# Substitutions in a minibinder against a BrnT family toxin

The target was a BrnT family toxin from Sphingomonadales.

Target sequence: MRYSYDEAKRARILQERGLDLADAERVFEGFYLSRADVKHSGEERRTITVGMLNDEVVVLVIWTPRDGERRIITMWKANEKERKRYHEQRDRSG

Starting binder sequence: SSFMERYGISEDEYDDLVYLAKYYGEGVSSAEELAAELKESGMTEKFIEKVVALYEEYQKENQ

The two are predicted to dock like this:
Amino acid sequence: MRYSYDEAKRARILQERGLDLADAERVFEGFYLSRADVKHSGEERRTITVGMLNDEVVVLVIWTPRDGERRIITMWKANEKERKRYHEQRDRSG
Amino acid sequence: SSFMERYGISEDEYDDLVYLAKYYGEGVSSAEELAAELKESGMTEKFIEKVVALYEEYQKENQ
């Protein structure tokens, strides 16, 4: 699987949130939950994926499929509700 | 957009603000509640202020 992202946005997100868009591919290596973002009205549909970085931090990754790759749009840390939901679903998957 | 010009932000930053204002905005009852959600997600106060400002514009447009 190939991944891409905007380098300027990567730099901004790293500065603002302490998260590196280049690490988003690691989220897909563990347990994750994905859904289509039906509320975003932009030209391309987006997918929201909730997963874990470094077995430490639950994050939301926003991405869109492009010709056999995942284009990473943005990423941020899950809030308390989202973390609880993630862990509940991961526990059920076992 | 006029929001981008007023806040001096790039198109990619604006996309983040729009997305977050919509994604979390439908689950909250107030600007304060939205700010609290974003703070829990580890976002800076400056970034949160912009998301909240955009959320408030959307609330007026829905009037």
């Amino acid at each position: 699987m190939r991944y891409s992202y905007d380098e300027a946005k990567r730099a901004r997100i790293l500065q603002e949130r302490g998260l590196d868009l280049a690490d988003a591919e690691r989220v897909f290596e563990g347990f994750y939950l994905s859904r289509a973002d039906v509320k975003h009205s932009g030209e391309e549909r987006r997918t929201i994926t909730v997963g874990m970085l470094n077995d430490e931090v639950v994050v939301l990754v926003i991405w869109t499929p492009r010709d056999g790759e995942r284009r990473i749009i943005t990423m941020w840390k899950a809030n308390e509700k989202e973390r609880k939901r993630y862990h509940e679903q991961r526990d059920r998957s076992g | 957009s006029s929001f981008m010009e007023r806040y001096g932000i790039s198109e990619d930053e604006y996309d983040d603000l729009v997305y977050l204002a919509k994604y979390y905005g439908e689950g909250v009852s107030s600007a304060e509640e939205l700010a609290a959600e974003l703070k829990e997600s580890g976002m800076t106060e400056k970034f949160i202020e912009k998301v909240v400002a955009l959320y408030e514009e959307y609330q007026k447009e829905n009037q």

All structures were computed, and every effect was estimated by comparing predicted interfaces rather than measured.

## Binder helix 2 and the target's helix and strands

The first variant changed binder glutamate 13 to valine. The glutamate had rested against target Arg12, near the like charge of target Glu16. Introducing valine decreased the predicted affinity, so the starting design remained the parent, the best design so far and the basis for the next variant. Val13 still touched Arg12, but binder Asp16 lost its hydrogen bond to target Thr74. Any relief from repulsion may have been outweighed by that loss and by weaker attraction to Arg12.

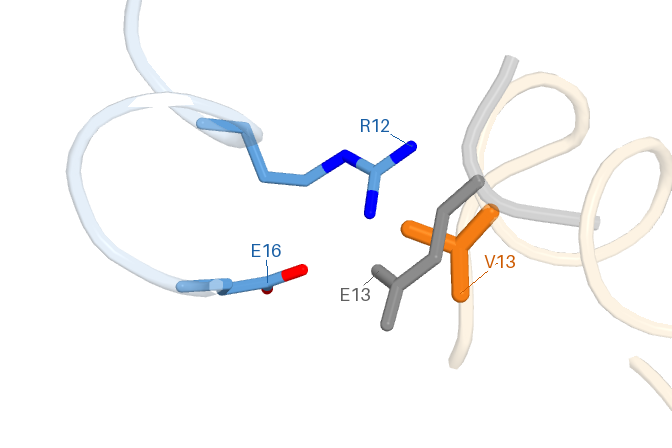
Binder glutamate 13 to valine beside target Arg12 and Glu16, with the old side chain gray, the new one orange and target residues blue. Throughout, dashed lines are the polar contacts of just the one model drawn; the text counts only contacts that most of the models share.

Next came binder tyrosine 23 to valine. The tyrosine had hydrogen-bonded to target Arg35 and lain against target Ile48, Leu60 and Trp76. Relative to the parent, this variant was predicted to be a poorer binder. Val23 touched only target His40, and two links elsewhere disappeared, from binder Asp15 to target Lys9 and from binder Glu37 to target Asn79. Valine was probably too short to cover the hydrophobic patch.

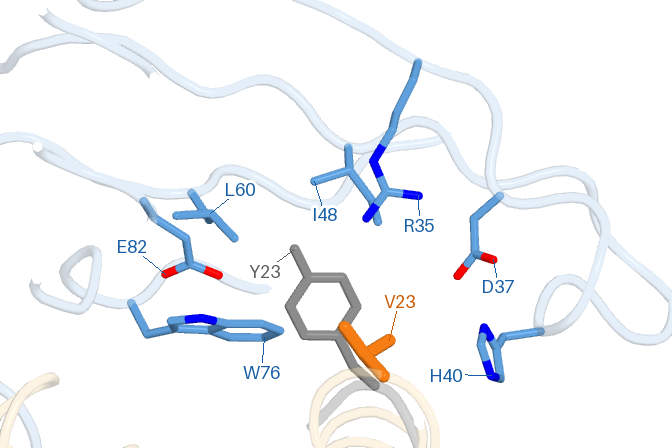
Binder tyrosine 23 to valine, with target Arg35, His40, Ile48, Leu60 and Trp76.

## Binder helix 3 and the loop around target Asn79

Binder serine 41, which hydrogen-bonded to the backbone of target Lys77, was changed to aspartate. The prediction classed this substitution as strongly affinity-reducing. The variant could not be placed reliably on the target, so its contacts were unknown. Aspartate may have suited the site poorly because it is larger, charged and lacks serine's hydrogen-bond donor.

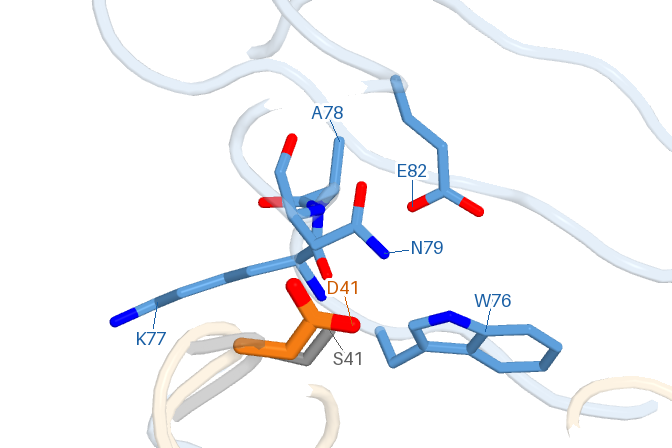
Binder serine 41 to aspartate, overlaid on the parent's pose near target Lys77, Ala78 and Asn79.

Another variant changed binder glutamate 40 to tyrosine. The glutamate had touched target Asn79 and hydrogen-bonded to the backbone of target Glu80, close to that residue's negative charge. The tyrosine-containing sequence was predicted to bind more loosely. Tyr40 lay against both residues and hydrogen-bonded to Glu80, while binder Thr44 gained contact with target Glu16. These contacts did not explain the decline.

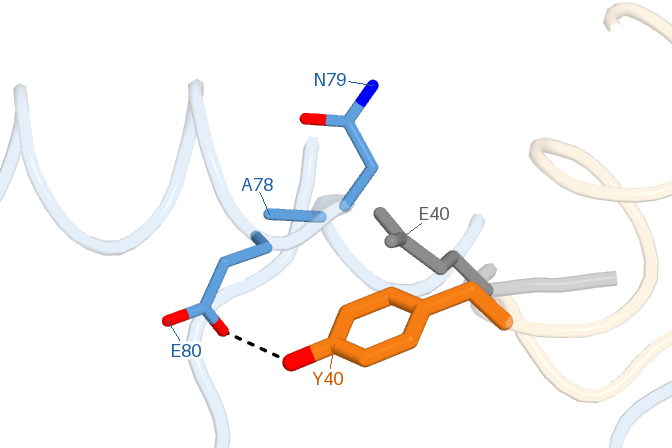
Binder glutamate 40 to tyrosine, with target Ala78, Asn79 and Glu80.

The same contacts with target Asn79 and Glu80 were at stake in binder glutamate 40 to leucine. Introducing leucine lowered the computed affinity. Leu40 only grazed target Ala78 and Asn79, and the salt bridge from binder Asp15 to target Lys9 was lost. Giving up the bond to the Glu80 backbone may have cost more than removing the repulsion gained.

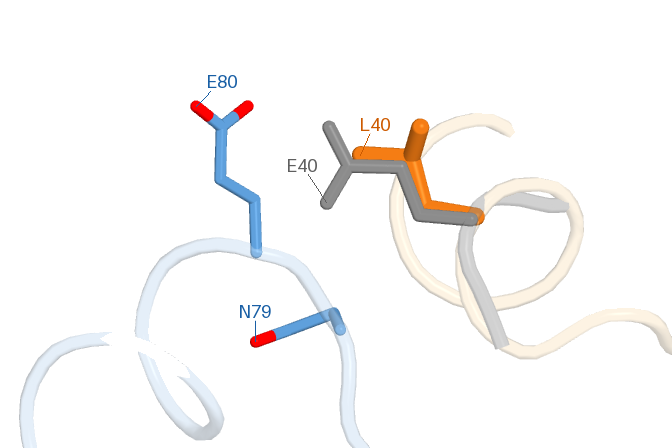
Binder glutamate 40 to leucine, with target Asn79 and Glu80.

One helical turn away, binder glutamate 37 to isoleucine replaced a hydrogen-bond partner of target Asn79. Compared with the parent, the variant was modelled as a better binder, and it became the new parent. Ile37 packed against Asn79 in place of the hydrogen bond. A branched nonpolar group may have fitted there better than a flexible acid, particularly near an already acidic stretch of the target.

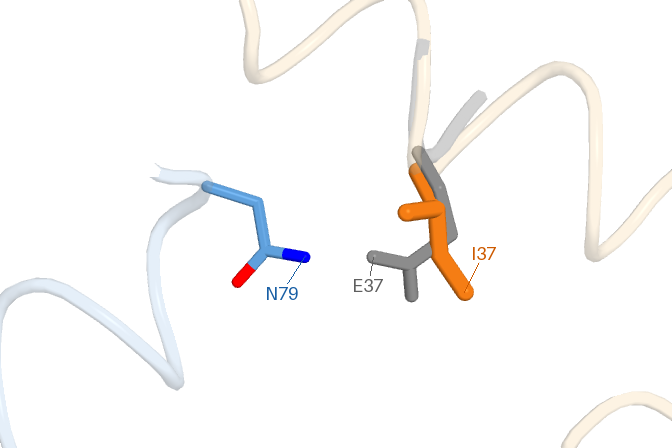
Binder glutamate 37 to isoleucine, with target Asn79.

## Target Trp76 and the neighbouring basic patch

With Ile37 carried forward, binder leucine 20 was changed to alanine. The leucine, in helix 2, had sat against target Trp76. The substitution was computed to be strongly affinity-reducing. Ala20 still touched Trp76, binder Asp16 and Phe47 now met it too, and binder Tyr23 gained a hydrogen bond to target Glu82. However, Asp16 lost its bond to target Thr74, and binder Tyr19 lost both its bond to target Asp37 and its contact with target His40. The interface appeared to have shifted around the space leucine left, at the expense of established polar contacts.

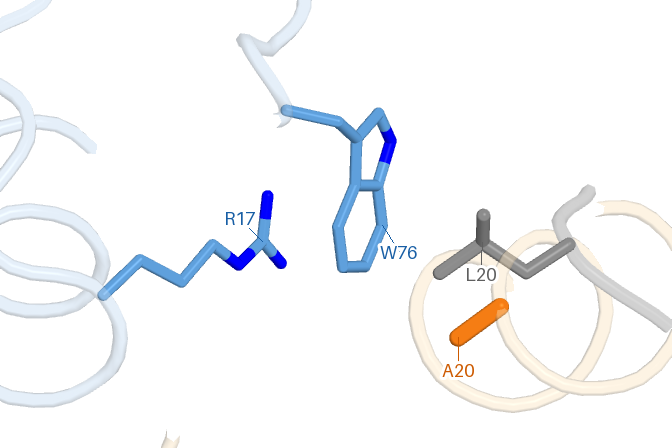
Binder leucine 20 to alanine, with target Arg17 and Trp76.

Binder aspartate 16 to phenylalanine replaced a helix 2 residue that, in the starting design, formed salt bridges with target Lys9, Arg12 and Arg17 and a hydrogen bond with target Thr74. The resulting sequence was predicted to bind far more loosely. No dependable bound arrangement emerged. A neutral ring presumably could not stand in for a carboxylate amid these positive charges.

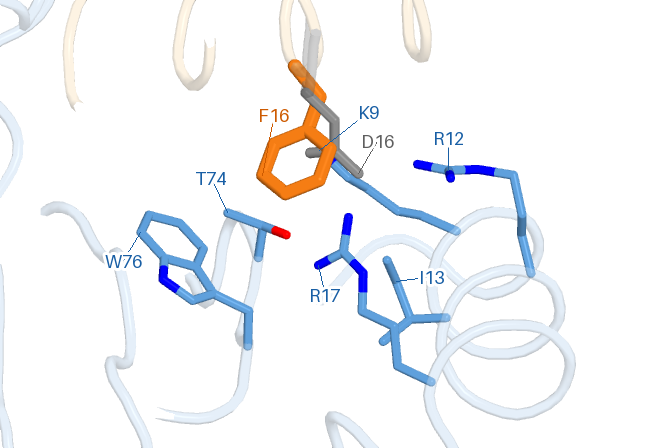
Binder aspartate 16 to phenylalanine, overlaid on the parent's pose among target Lys9, Arg12, Arg17 and Thr74.

Binder aspartate 16 to tryptophan followed, facing the same basic patch and target Thr74. Introducing tryptophan sharply decreased the expected affinity, and the binder's position was again uncertain. Although tryptophan can donate a hydrogen bond, it too adds bulk and removes the charge. The two aromatic variants suggested a need for a small acid, without separating size from charge.

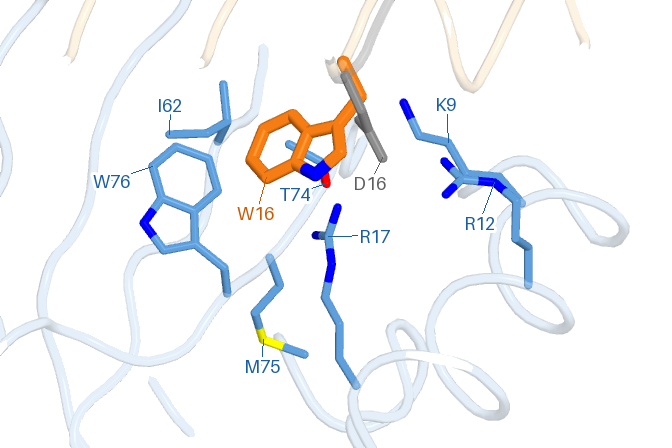
Binder aspartate 16 to tryptophan, overlaid on the parent's pose among target Lys9, Arg12, Arg17, Thr74 and Trp76.

## The target surface from Trp76 to Arg83

Binder isoleucine 37, resting against target Asn79, was changed to histidine. Relative to the parent, this made a poorer binder in the prediction, so isoleucine stayed. His37 made only glancing contact with Asn79, suggesting that its flat, more polar ring did not reproduce the fit of the branched side chain.

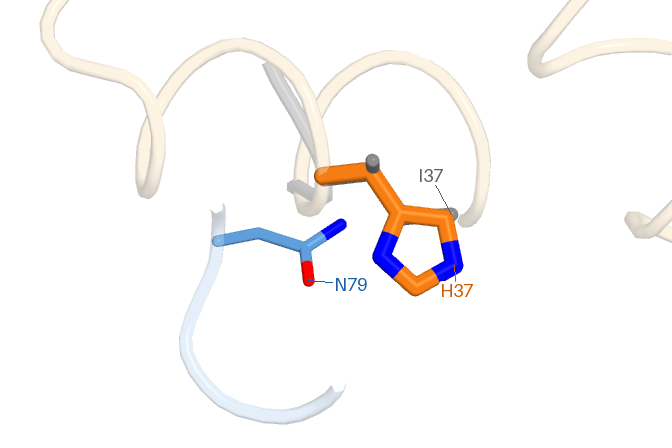
Binder isoleucine 37 to histidine, with target Asn79.

Binder glutamate 40 to aspartate shortened the acid that met target Asn79 and the Glu80 backbone. The prediction classed it as roughly affinity-neutral, and the parent kept glutamate. Asp40 preserved both contacts and formed a salt bridge with target Arg83, but it sat near the charge of Glu80, and binder Asp12 no longer rested on target Lys9. These gains and losses may have cancelled.

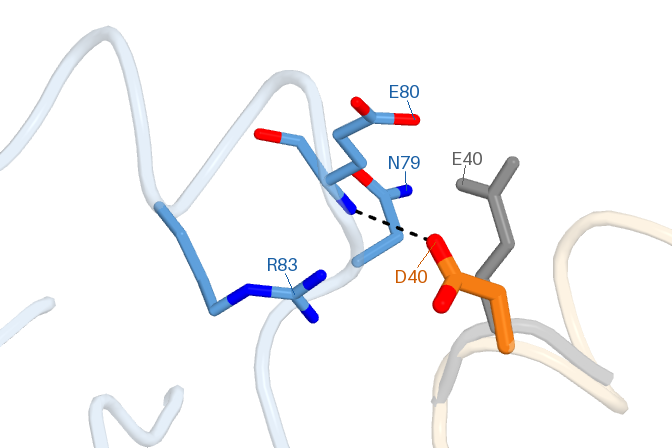
Binder glutamate 40 to aspartate, with target Asn79, Glu80 and Arg83.

Binder serine 41 to aspartate was then tried in the Ile37 parent, again replacing the partner of the target Lys77 backbone. This sequence was computed to bind much more loosely, and its placement could not be trusted. Having one fewer acid on helix 3 had not made aspartate tolerable, which pointed to a local problem of fit or hydrogen bonding.

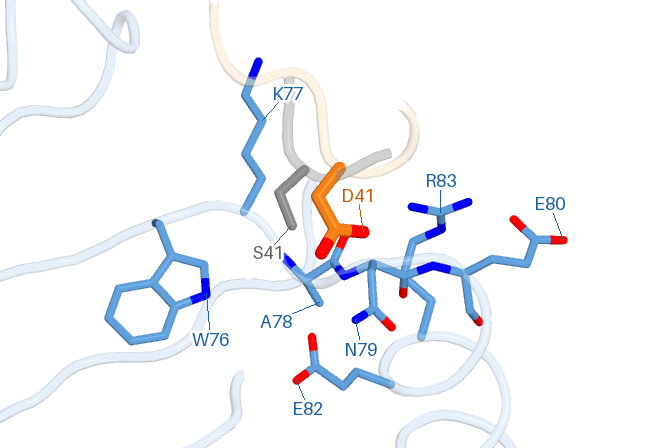
Binder serine 41 to aspartate, overlaid on the Ile37 parent's pose near target Trp76, Lys77, Asn79 and Glu82.

In helix 2, binder tyrosine 24 to phenylalanine removed only a hydroxyl group. The tyrosine had both packed against and hydrogen-bonded to target Trp76 and Glu82. Introducing phenylalanine greatly decreased the predicted affinity. Phe24 merely brushed target Leu60 and Asn79. Because the packing vanished along with the hydrogen bonds, the hydroxyl had probably held the ring in position.

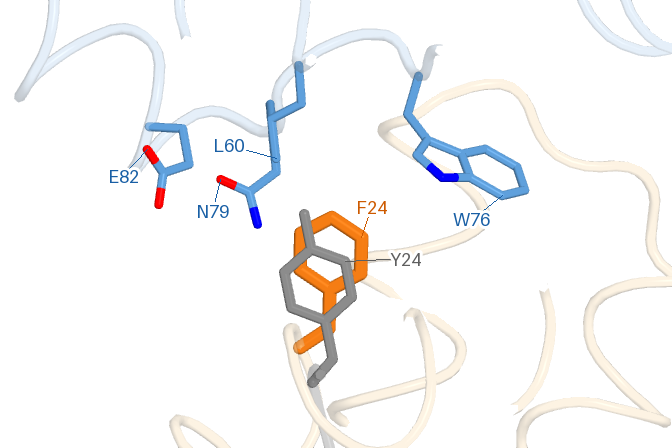
Binder tyrosine 24 to phenylalanine, with target Leu60, Trp76, Asn79 and Glu82.

## The loop around target Asp37 and the binder's periphery

Binder tyrosine 19, in helix 2, was changed to methionine. It had hydrogen-bonded to target Asp37 and lain against target Asp37, His40, Arg46, Ile62 and Trp76. The variant was modelled as about equivalent to the parent and was not kept. Met19 touched target Arg46, Ile62 and Thr74, while binder Tyr23 lost its hydrogen bond to target Arg35. A flexible chain apparently filled the site well enough to make the ring dispensable.

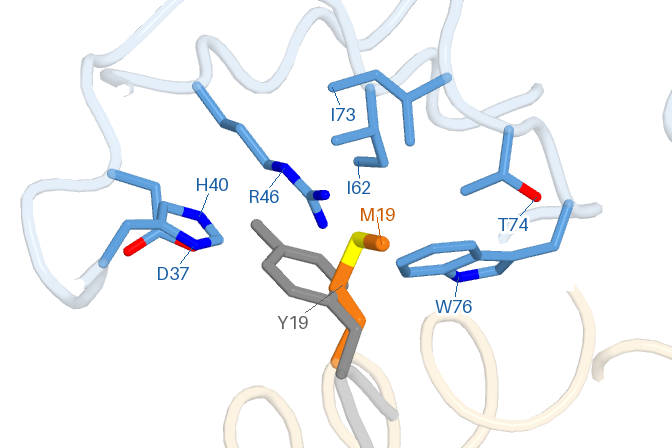
Binder tyrosine 19 to methionine, with target Asp37, His40, Arg46, Ile62, Thr74 and Trp76.

Binder tyrosine 19 to glutamine put an amide where the ring had spanned target Asp37, His40, Arg46, Ile62 and Trp76. The prediction classed this substitution as affinity-enhancing, and the variant became the parent. Gln19 hydrogen-bonded to both Asp37 and Arg46 while still touching Ile62 and Trp76, and binder Lys22 gained a hydrogen bond to target Ser41. An amide can both donate and accept hydrogen bonds, which likely suited a site flanked by an acid and a base.

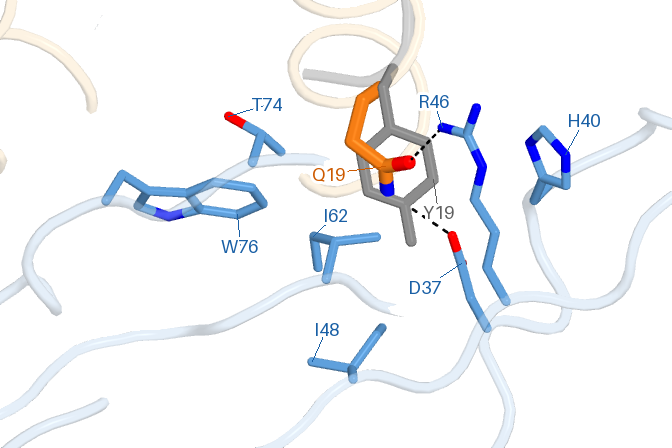
Binder tyrosine 19 to glutamine, with target Asp37, Arg46, Ile62 and Trp76.

In the parent carrying Gln19 and Ile37, binder lysine 22 to arginine exchanged the helix 2 residue now bonded to target Ser41. The arginine-containing sequence was expected to bind about as tightly, and lysine was retained. Arg22 also hydrogen-bonded to target Ser41, so either long, basic donor seemed adequate.

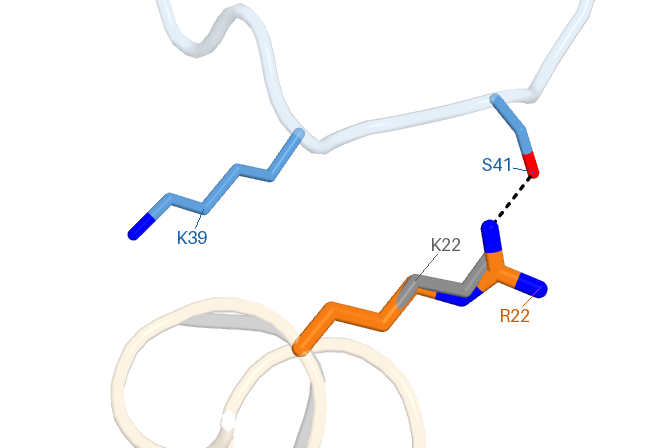
Binder lysine 22 to arginine, with target Lys39 and Ser41.

Binder glutamate 57 to aspartate altered a helix 4 residue that had no persistent contact with the target. Introducing aspartate left the predicted affinity essentially unchanged, and the parent stood. Asp57 likewise had no lasting partner on the target, which probably explained why this conservative change mattered so little.

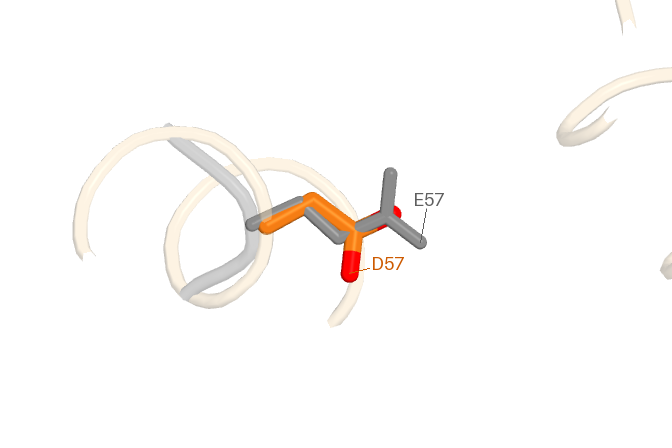
Binder glutamate 57 to aspartate, with no target residue near enough to be drawn.

## The interface as a whole

The best design carried two substitutions, tyrosine 19 to glutamine and glutamate 37 to isoleucine. It was predicted to bind far better than the starting design, and its interface was modelled with confidence.

Final binder sequence: SSFMERYGISEDEYDDLVQLAKYYGEGVSSAEELAAILKESGMTEKFIEKVVALYEEYQKENQ

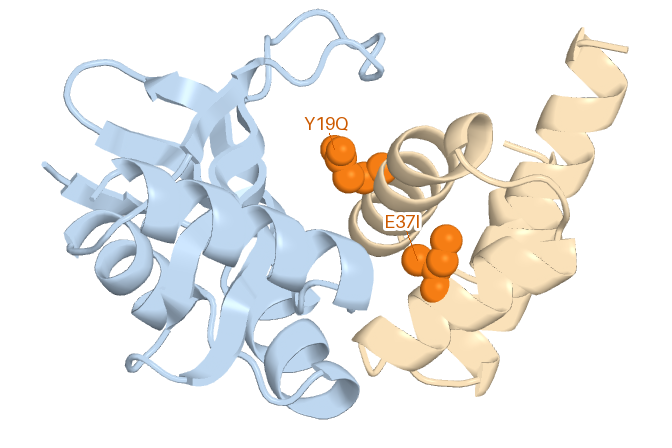
The final complex, with the target pale blue, the binder pale orange and the substituted binder side chains Gln19 and Ile37 as orange spheres.

The predictions favored a binder whose helix 2 matched three kinds of target surface. Against the basic patch, they favored a small acid at binder position 16, which in the final design paired with target Arg12 and Arg17 and bonded to target Thr74. Binder Asp12 and Asp15 added salt bridges but were never varied. Around target Trp76, they favored the bulk of binder Leu20 and Tyr23, together with Tyr24 and its hydroxyl. Between target Asp37 and Arg46, they favored glutamine at binder position 19, able to bond to both.

On binder helix 3, the predictions favored a small, neutral serine at position 41, either acid at position 40, and isoleucine at position 37. Ile37 was not among the final design's target contacts, however, so packing remained only a tentative explanation for its benefit. Binder positions 22 and 57 tolerated conservative exchanges.

The changes to avoid most, by predicted affinity, were an aromatic ring at binder position 16, alanine at 20, loss of the hydroxyl at 24 and aspartate at 41. Valine at 23 and histidine at 37 were also disfavored, as were the uncharged replacements tried for binder Glu13 and Glu40, even though each of those acids sat near a like charge on the target.